Designing a minibinder against LptC

A tyrosine on a long β-strand is the most distinctive residue of this site, a broad aromatic ring among valines, aspartates and small polar side chains. It belongs to the target, the LPS export ABC transporter periplasmic protein LptC from Cyclobacteriaceae, and the binder was an 83-residue minibinder. Nothing here was measured: the structures were predicted, and every effect on binding is a computational judgement of the modelled interface.

Target sequence: MDTSLLQPYLGPISTVYDVDLVHSDSAIVRIRMEARKQLDFEDGNREFPEGIFIRFYDENGKMTSTIRADVGYYDRNANLYRGVGDVQVENIEKEQRLNTEELFWDPTAKKIFTEKFVTIREGETFLQGTGMDAKDDFSEYTIYKISDGRTILPEDS

Starting binder sequence: DEIDEITVEQSLKAKFRDGDHYTYLRAERVIFHPKLGEPFDLEEKLAIFVFKQFDPDEEFIFDDDGVDIEYEGKKKTVVVFEQ

Co-folded model of the target and the binder:
């Protein structure tokens, strides 16, 4: 082969604007994912440089939780999503909110987790810590290293 | 752009079915970056794109109905070869 230096194209194989993806089971929406911009790569990895928003629904079609992040990534080999920047998880029924700077979502295990600092607020209760593991509907969670911050309990007024 | 590739822009609505599971996809614009000299079949590329949004694991068995795609006001069903 007579040579010039060949460099593989490492940019995306497709660029998608205003994507809205709905997964349903037995005519019931279970997951809805939205993004302003999605980049797909040849290795199956994806990036969401303008944010990612995910809605979760229960078996009755009621929305249970949401996740938003400033930037999203999808690792095809691990089947794992990662949100970076102002990550917010909400449980709608309990009115709980988690905030962190980085969060992973494993759709197969239906779990979210992080090794970063997290704050969780539910009504008057406020918890902080480093590291967290939870279900993706945020119905159950564990904080690994609770900070010296205070848990704010409801007051008897 | 440092690569001489043909870019195709499409407004897309798509649906596909595997038994009782449905995936619905809407995108206002999809731009493909095919490599120079790569044969390009728009319907095939759209179907693969839609399929990969649903099951990146590639162990998903596509039912024989294929992928329903709507663009430019027309509906089409495209069969995607698995693997």
């Amino acid at each position: 082969m007579d040579t010039s230096l060949l460099q593989p194209y490492l940019g995306p194989i497709s660029t998608v604007y205003d994507v809205d993806l709905v997964h349903s089971d037995s005519a019931i929406v279970r997951i809805r994912m939205e993004a302003r911009k999605q980049l797909d790569f040849e290795d199956g990895n994806r990036e969401f440089p303008e944010g990612i928003f995910i809605r979760f629904y229960d078996e009755n079609g009621k929305m249970t939780s949401t996740i938003r992040a400033d930037v999203g990534y999808y690792d095809r080999n691990a089947n794992l999503y990662r949100g970076v920047g102002d990550v917010q998880v909400e449980n709608i029924e309990k009115e709980q909110r988690l905030n962190t700077e980085e969060l992973f979502w494993d759709p197969t295990a239906k779990k979210i987790f992080t090794e970063k600092f997290v704050t969780i607020r539910e009504g008057e209760t406020f918890l902080q810590g480093t590291g967290m593991d939870a279900k993706d509907d945020f119905s159950e969670y564990t904080i690994y290293k609770i900070s010296d911050g205070r848990t704010i309990l409801p007051e008897d007024s | 752009d440092e690569i001489d590739e043909i870019t195709v822009e499409q407004s897309l609505k798509a649906k596909f079915r595997d038994g009782d599971h449905y995936t619905y996809l809407r995108a206002e614009r999809v731009i493909f970056h095919p490599k120079l000299g790569e044969p390009f079949d728009l319907e095939e590329k759209l179907a693969i794109f839609v399929f990969k949004q649903f099951d990146p694991d590639e162990e998903f068995i596509f039912d024989d109905d294929g992928v329903d795609i709507e663009y430019e006001g027309k509906k089409k069903t495209v069969v995607v070869f698995e693997q």

In the starting model, the binder's third strand ran antiparallel to the target strand from Ile13 to Asp25, which carries that tyrosine, Tyr17. Backbone hydrogen bonds joined the strands. The binder's first helix and the following loop lay over target Val16, Leu21 and His23 and reached Gln38, Arg46, Tyr74 and Arg76. Each design below was made from the running best, initially the starting sequence, and compared with it. All substitutions were in the binder.

1. Glu28Tyr/Arg29Lys/Phe49Tyr was predicted to bind far worse, and the starting design stayed the running best. Binder Glu28 and Arg29, in the pairing strand, had both made backbone hydrogen bonds to target Tyr17, with Glu28 resting against target Asp18 and Arg29 against the tyrosine. Phe49, in the first helix, had covered target Val16. The variant could not be placed reliably, so its contacts were unknown. A bulky ring at 28 or a hydroxyl brought near the nonpolar valine may have been responsible, but the substitutions were not separated.

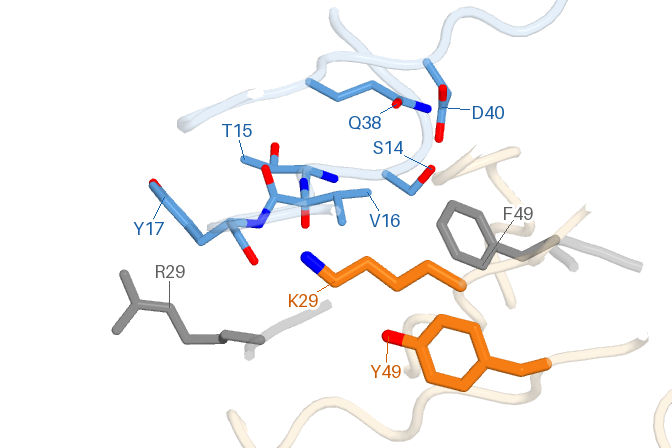
Arg29Lys and Phe49Tyr, laid onto the earlier pose near target Val16, Tyr17 and Gln38, with old side chains in gray, new ones in orange and target residues in blue. Dashes in these pictures mark polar contacts in a single prediction; the discussion ignores those that don't recur across predictions.

2. Glu5Ile/Phe49Ile ranked lower and was dropped. Binder Glu5, in the first strand, had made no lasting contact with the target, whereas Phe49 had lain against target Val16. Again no dependable binding arrangement emerged. Isoleucine keeps the hydrophobic character of phenylalanine but is shorter and branched close to the backbone, so it may have filled the space over the valine less well. An effect of Ile5 on the binder's own fold could not be excluded.

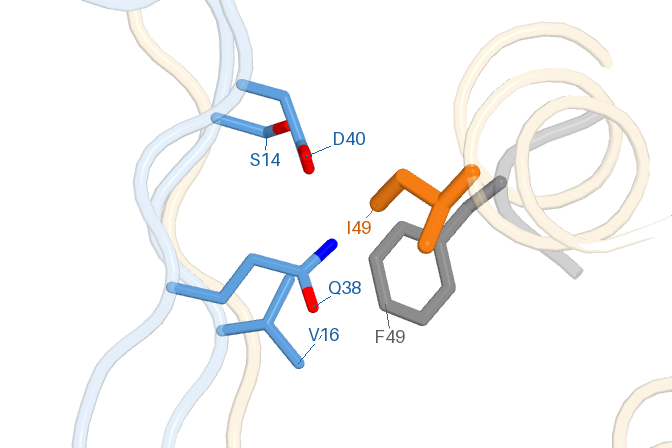
Phe49Ile with target Ser14, Val16, Gln38 and Asp40.

3. His21Thr/Tyr24Val was predicted to bind better and became the running best. At the start of the pairing strand, binder His21 had touched target Asp25, while Thr21 lay against target His23. Val24 kept the backbone hydrogen bond to target Val22 but gave up the packing that the tyrosine had provided. Farther away, binder Gln53 gained hydrogen bonds to target Asp40 and Arg46, and binder Asp57 formed a salt bridge with target Arg76. Threonine and valine are β-branched and favor extended backbones, so a steadier strand is a plausible explanation, though neither could be credited alone.

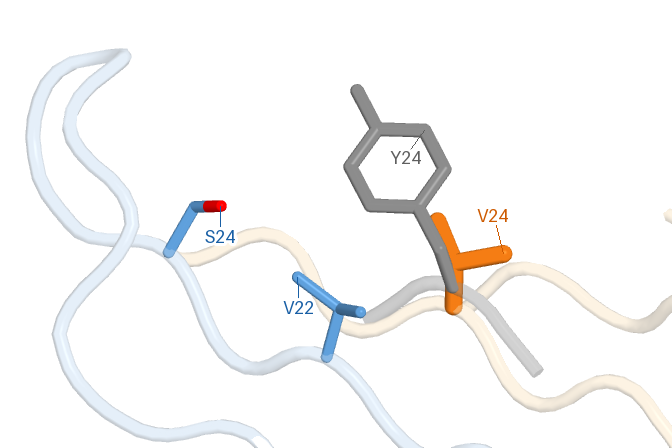
Tyr24Val beside target Val22 and Ser24.

4. Tyr22Glu/Lys52Glu ranked about level with the running best and was not kept. Binder position 22, in the pairing strand, held its backbone hydrogen bond to target Ser24, and position 52, in the first helix, still bonded through the backbone with target Arg46. Main-chain contacts can survive large changes of side chain, which probably explains why removing a ring and reversing a charge made so little difference.

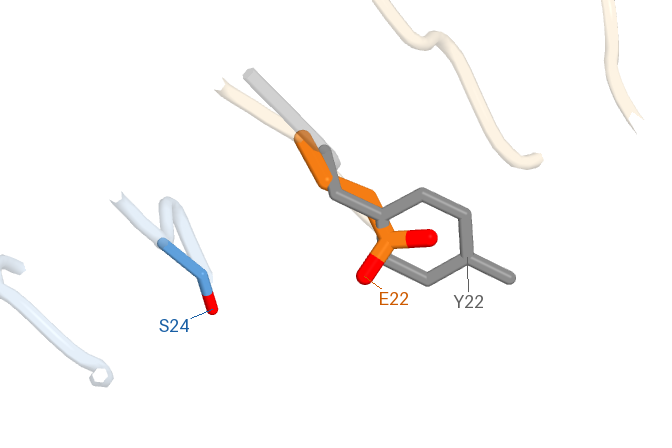
Tyr22Glu next to target Ser24.

5. Leu25Asp/Arg26Thr was expected to reduce affinity sharply, and it was discarded. In the middle of the pairing strand, binder Leu25 had sat against target Leu21, and Arg26 had made a backbone hydrogen bond to target Asp20. The variant had no trustworthy docked position. Aspartate is a poor strand former, and shielding its charge from water beside a leucine is costly, so Leu25Asp was the likelier cause.

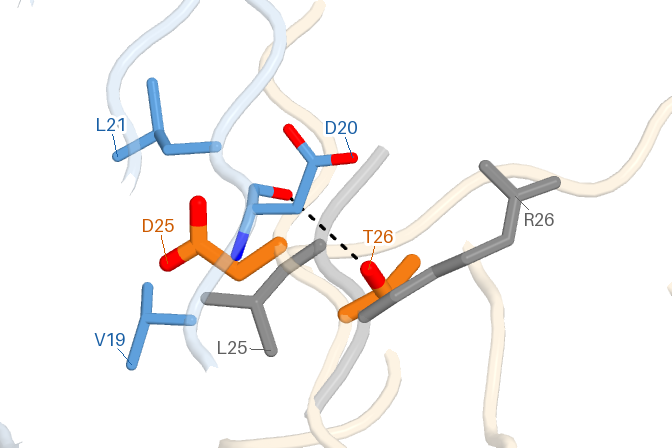
Leu25Asp and Arg26Thr opposite target Val19, Asp20 and Leu21.

6. Arg29Glu/Leu36Glu was predicted to bind worse, leaving the running best unchanged. Binder Glu29 kept both the backbone hydrogen bond and the packing with target Tyr17, and loop position 36 stayed clear of the target before and after. Binder Pro56 even gained a contact with target Tyr74, so the contacts did not explain the decline. One possibility is that the added negative charge was unwelcome near a target strand bearing Asp18 and Asp20.

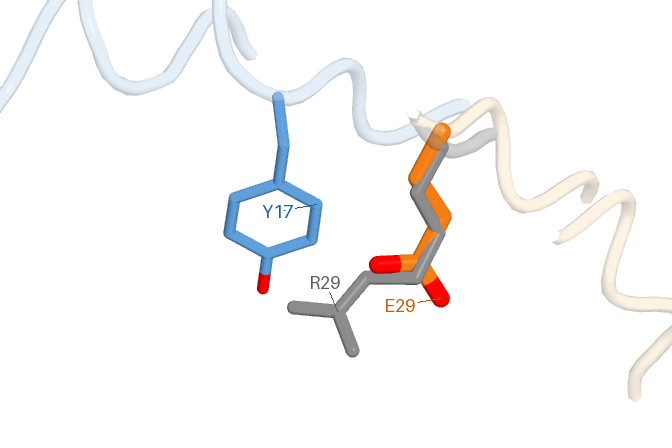
Arg29Glu against target Tyr17.

7. Glu28Lys/Lys52Ser also ranked lower and was set aside. Binder Lys28 retained the backbone bond to target Tyr17 and the contact with Asp18, and Ser52 retained the backbone bond to target Arg46. The losses came nearby, where binder Gln53 let go of target Arg46 and binder Asp57 lost its salt bridge with target Arg76. Serine favors helices less than lysine does and may have loosened this region. Placing a positive charge beside an aspartate brought no evident reward.

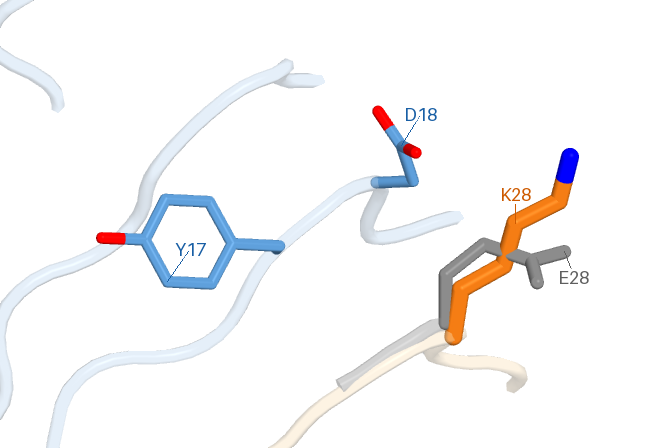
Glu28Lys with target Tyr17 and Asp18.

8. Arg29His/Ile31Ala ranked far lower and was not carried forward. Binder Arg29 and Ile31 had both leaned on target Tyr17 while making backbone hydrogen bonds to Tyr17 and Thr15, respectively. No reliable complex was obtained for the variant. Histidine lacks arginine's long flexible stem, and alanine offers little surface and less strand preference than isoleucine. Together they probably removed much of the support around the target's ring.

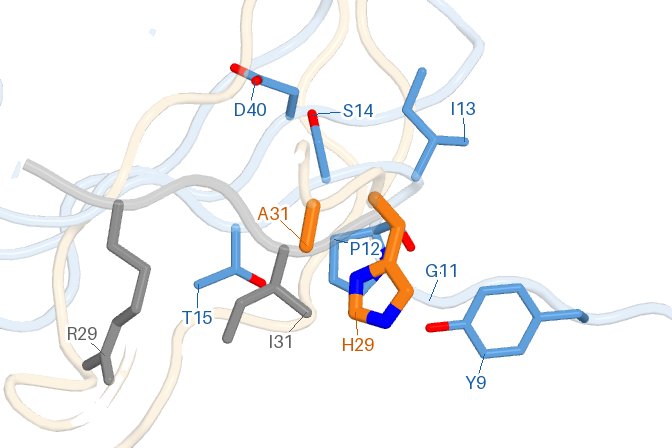
Arg29His and Ile31Ala, laid onto the earlier pose, with target residues including Ile13, Ser14 and Thr15.

9. Tyr22Glu/Ala27Ile/Arg29Lys was expected to enhance affinity, and it became the running best. Binder Ala27, in the pairing strand, had only grazed target Val16, Tyr17 and Asp18, whereas Ile27 settled against Val16 and Val19. Glu22 and Lys29 preserved their predecessors' contacts with target Ser24 and Tyr17, and the salt bridge from binder Asp57 to target Arg76 disappeared. Filling a hydrophobic gap with a strand-favoring residue was the most likely source of the gain, although Ala27Ile was not tested alone. The result also showed that Lys29, present in design 1, could be accommodated.

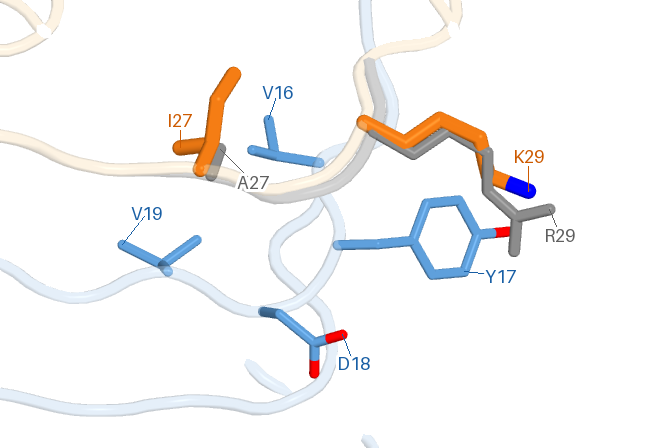
Ala27Ile and Arg29Lys along target Val16, Tyr17, Asp18 and Val19.

10. Asp4Lys/Pro34Ile ranked higher and took over as the running best. Neither binder position, 4 in the first strand or 34 in the pairing strand, was in steady contact with the target before or after. Elsewhere, binder Phe49 extended its contact to target Ser14, and binder Lys35 lost a salt bridge with target Glu42. Any benefit was presumably indirect. Proline lacks an amide hydrogen and tends to interrupt sheets, so isoleucine may have made the strand more regular, while Lys4 reduced the negative charge of a binder facing an acidic target.

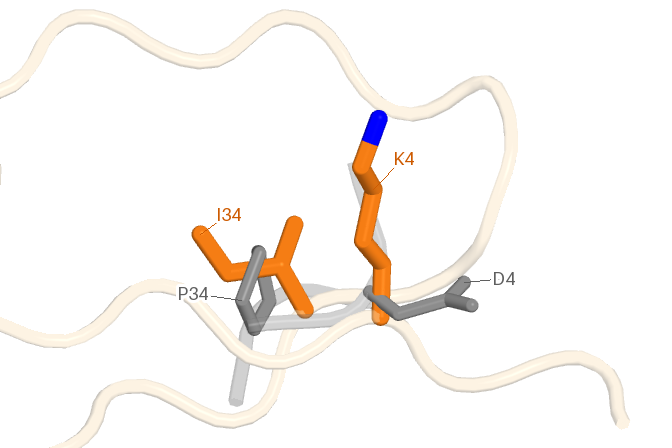
Asp4Lys and Pro34Ile, with no target residue close enough to be drawn.

11. Glu28Gly/Lys52Glu was predicted to bind much worse and was dropped. Binder Glu28 had engaged target Tyr17 and Asp18, and Lys52 had made the backbone bond to target Arg46, but the variant's position on the target was uncertain. Because Lys52Glu had been tolerated in design 4, suspicion fell on the glycine. Its flexibility makes a strand costlier to order, which matters even where the hydrogen bonds come from the backbone.

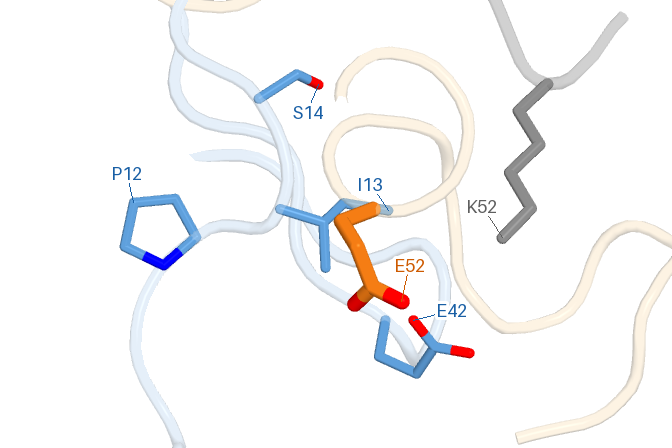
Lys52Glu, laid onto the earlier pose, near target Pro12, Ile13, Ser14 and Glu42.

12. Ile27Val/Phe49Leu was expected to reduce affinity, so the running best stood. Binder Val27 still reached target Val16 and Val19, while Leu49 kept Val16 but lost Ser14. Binder Gln53 lost its hydrogen bonds to target Asp40 and Arg46, and binder Asp55 left target Arg76. New contacts from binder His33 to target Tyr9 and binder Pro56 to target Arg76 evidently did not compensate. Both substitutions shrank side chains around the same target valine, suggesting that this patch needed volume as well as hydrophobicity.

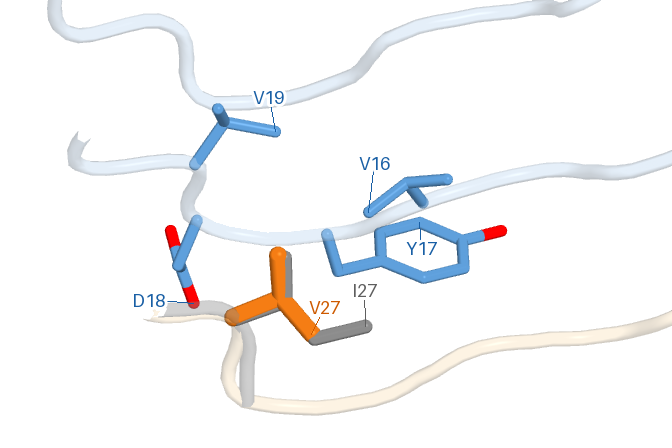
Ile27Val facing target Val16, Tyr17, Asp18 and Val19.

13. Lys52Glu/Phe60Lys was predicted to bind about as well as the running best, which was retained. Binder Glu52 kept the backbone bond to target Arg46, and position 60, in the second helix, remained off the interface. Binder Asp55 lost its contact with target Arg76 at no apparent cost. This further tolerance of Glu52 strengthened the case against the glycine in design 11.

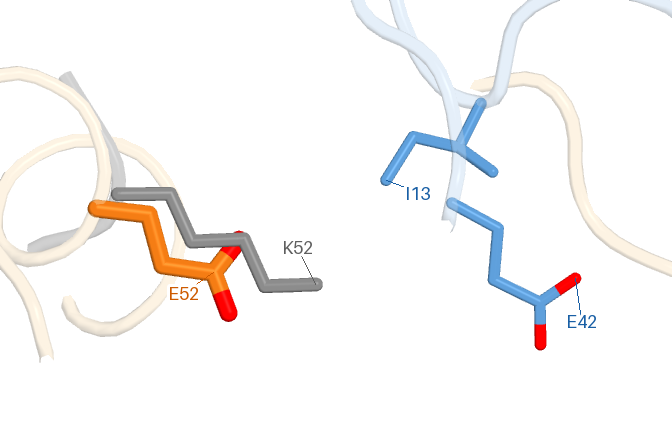
Lys52Glu near target Ile13 and Glu42.

14. Glu58Ala/Phe60Lys left the ranking essentially unchanged and was not adopted. Both positions lay in the binder's second helix, and neither old nor new side chains held a contact with the target. Binder Asp55 again slipped away from target Arg76, suggesting that this peripheral contact contributed little.

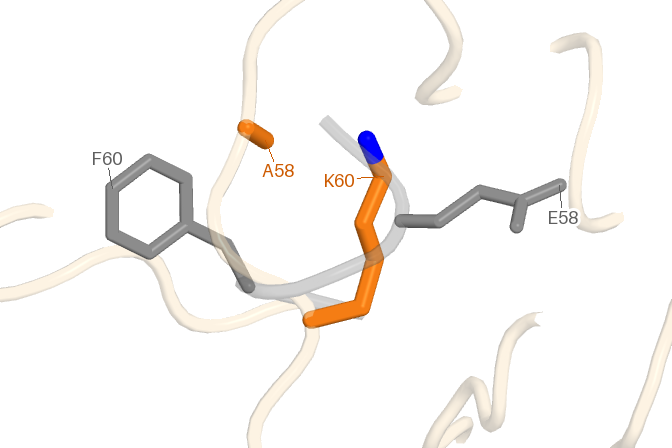
Glu58Ala and Phe60Lys, with the old binder laid onto the new pose and no target residue close enough to be drawn.

15. Asp1Met/Glu28Gly/Glu82Lys ranked far lower and was discarded. Binder Asp1 and Glu82, at the ends of the chain, had made no regular contact with the target, whereas Glu28 had met target Tyr17 and Asp18. As in design 11, the variant could not be positioned with confidence. Glycine at 28 was the only substitution the two shared, reinforcing the inference that the strand needed a less flexible residue here.

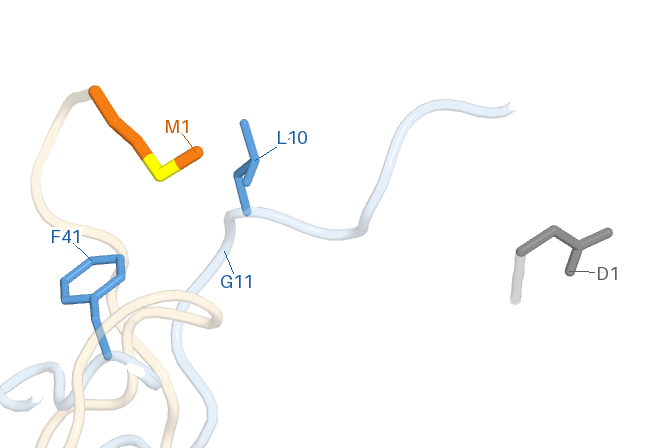
Asp1Met, laid onto the earlier pose, near target Leu10, Gly11 and Phe41.

16. Leu25Ile/Glu28Gln was expected to leave affinity much as it was, and the running best stayed. Binder Ile25 touched target Val19 as well as Leu21, and Gln28 reproduced the glutamate's contacts with target Tyr17 and Asp18. At target Arg76, binder Pro56 gained a backbone hydrogen bond while binder Asp55 lost its contact. Position 25 thus accepted another branched hydrophobic residue, and position 28 did not appear to need a negative charge when the side chain kept its shape.

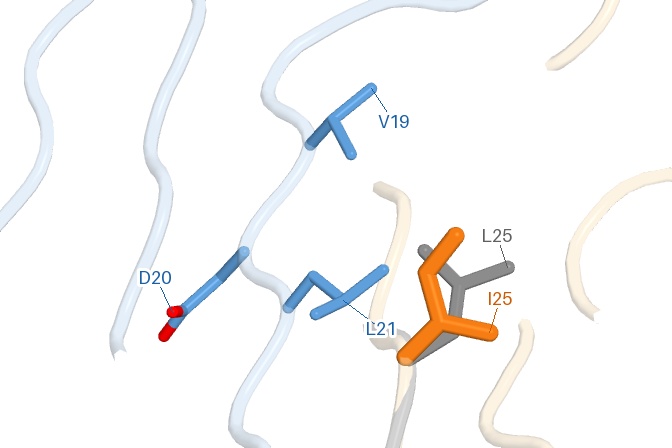
Leu25Ile beside target Val19, Asp20 and Leu21.

17. Arg26Tyr/Ile31Val ranked on a par with the running best and was not kept. Binder Tyr26 maintained the backbone bond to target Asp20. Val31 maintained the one to target Thr15 but no longer reached Tyr17, and binder His33 picked up a contact with target Tyr9. Valine preserves the β-branching that alanine removed in design 8, so strand preference may have mattered more at 31 than touching the ring.

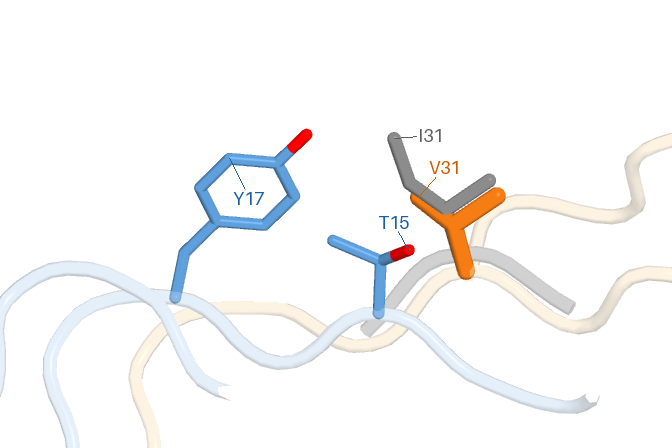
Ile31Val with target Thr15 and Tyr17.

18. Arg26Ile/Lys29Met was predicted to bind about equally well and did not replace the running best. Binder Ile26 kept the backbone bond to target Asp20, Met29 both bonded to and lay against target Tyr17, and binder Asp57 regained its salt bridge with target Arg76. Methionine resembles the nonpolar stem of lysine, so positive charge seemed dispensable at 29. The tolerance of tyrosine and isoleucine at 26 also pointed to Asp25 as the binder residue at fault in design 5.

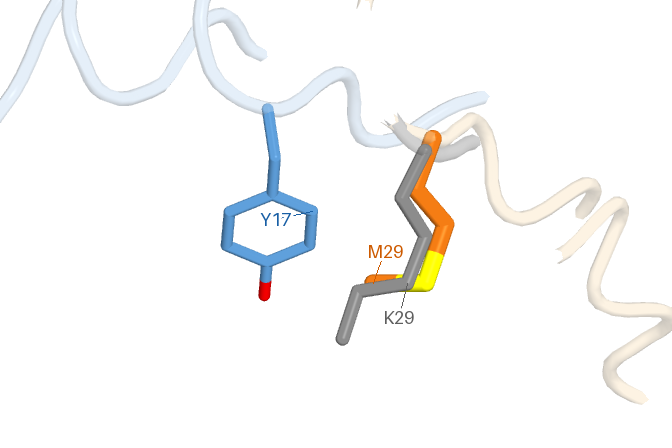
Lys29Met against target Tyr17.

The overall best was design 10, which carried Asp4Lys/His21Thr/Tyr22Glu/Tyr24Val/Ala27Ile/Arg29Lys/Pro34Ile. It ranked far higher than the starting design, and its interface was predicted with confidence.

Final binder sequence: DEIKEITVEQSLKAKFRDGDTETVLRIEKVIFHIKLGEPFDLEEKLAIFVFKQFDPDEEFIFDDDGVDIEYEGKKKTVVVFEQ

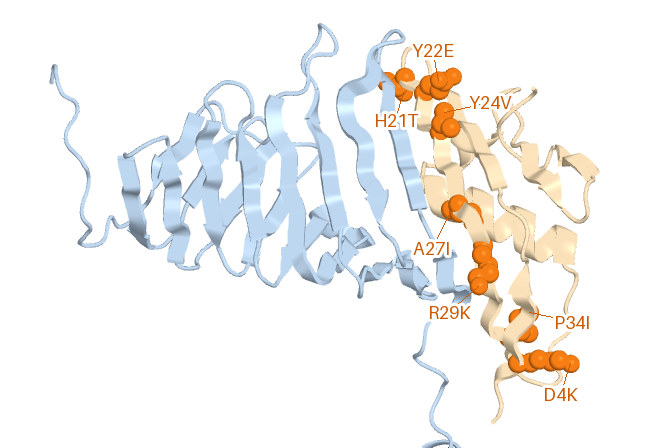
The whole final complex, with the target in pale blue, the binder in pale orange and the side chains that differ from the start as orange spheres.

The predictions favor a binder that pairs a well-ordered strand, here residues 20 to 33, with the target from Ile13 to Ser26. Strand-forming residues at binder positions 21, 24, 27 and 34 accompanied the gains, and either isoleucine or valine served at 31. The hydrophobic center of the site, target Val16, Val19 and Leu21, was best met by leucine or isoleucine at 25, isoleucine at 27 and phenylalanine at 49. Around target Tyr17 and Asp18, the models favored glutamate or glutamine at 28 and a long, nonacidic side chain such as lysine, arginine or methionine at 29. Binder His33 and Gln53 supplied hydrogen bonds at the margins but were never varied, while positions 22, 26, 58 and 60 appeared permissive.

With the caution that substitutions were always tested in combination, the predictions argue most strongly against glycine at 28. They also disfavor aspartate at 25, tyrosine or lysine at 28, glutamate or histidine at 29, alanine at 31, and trading Phe49 for tyrosine or a smaller aliphatic residue. Peripheral salt bridges came and went without tracking the ranking, so the predictions favor securing the strand and its hydrophobic packing first.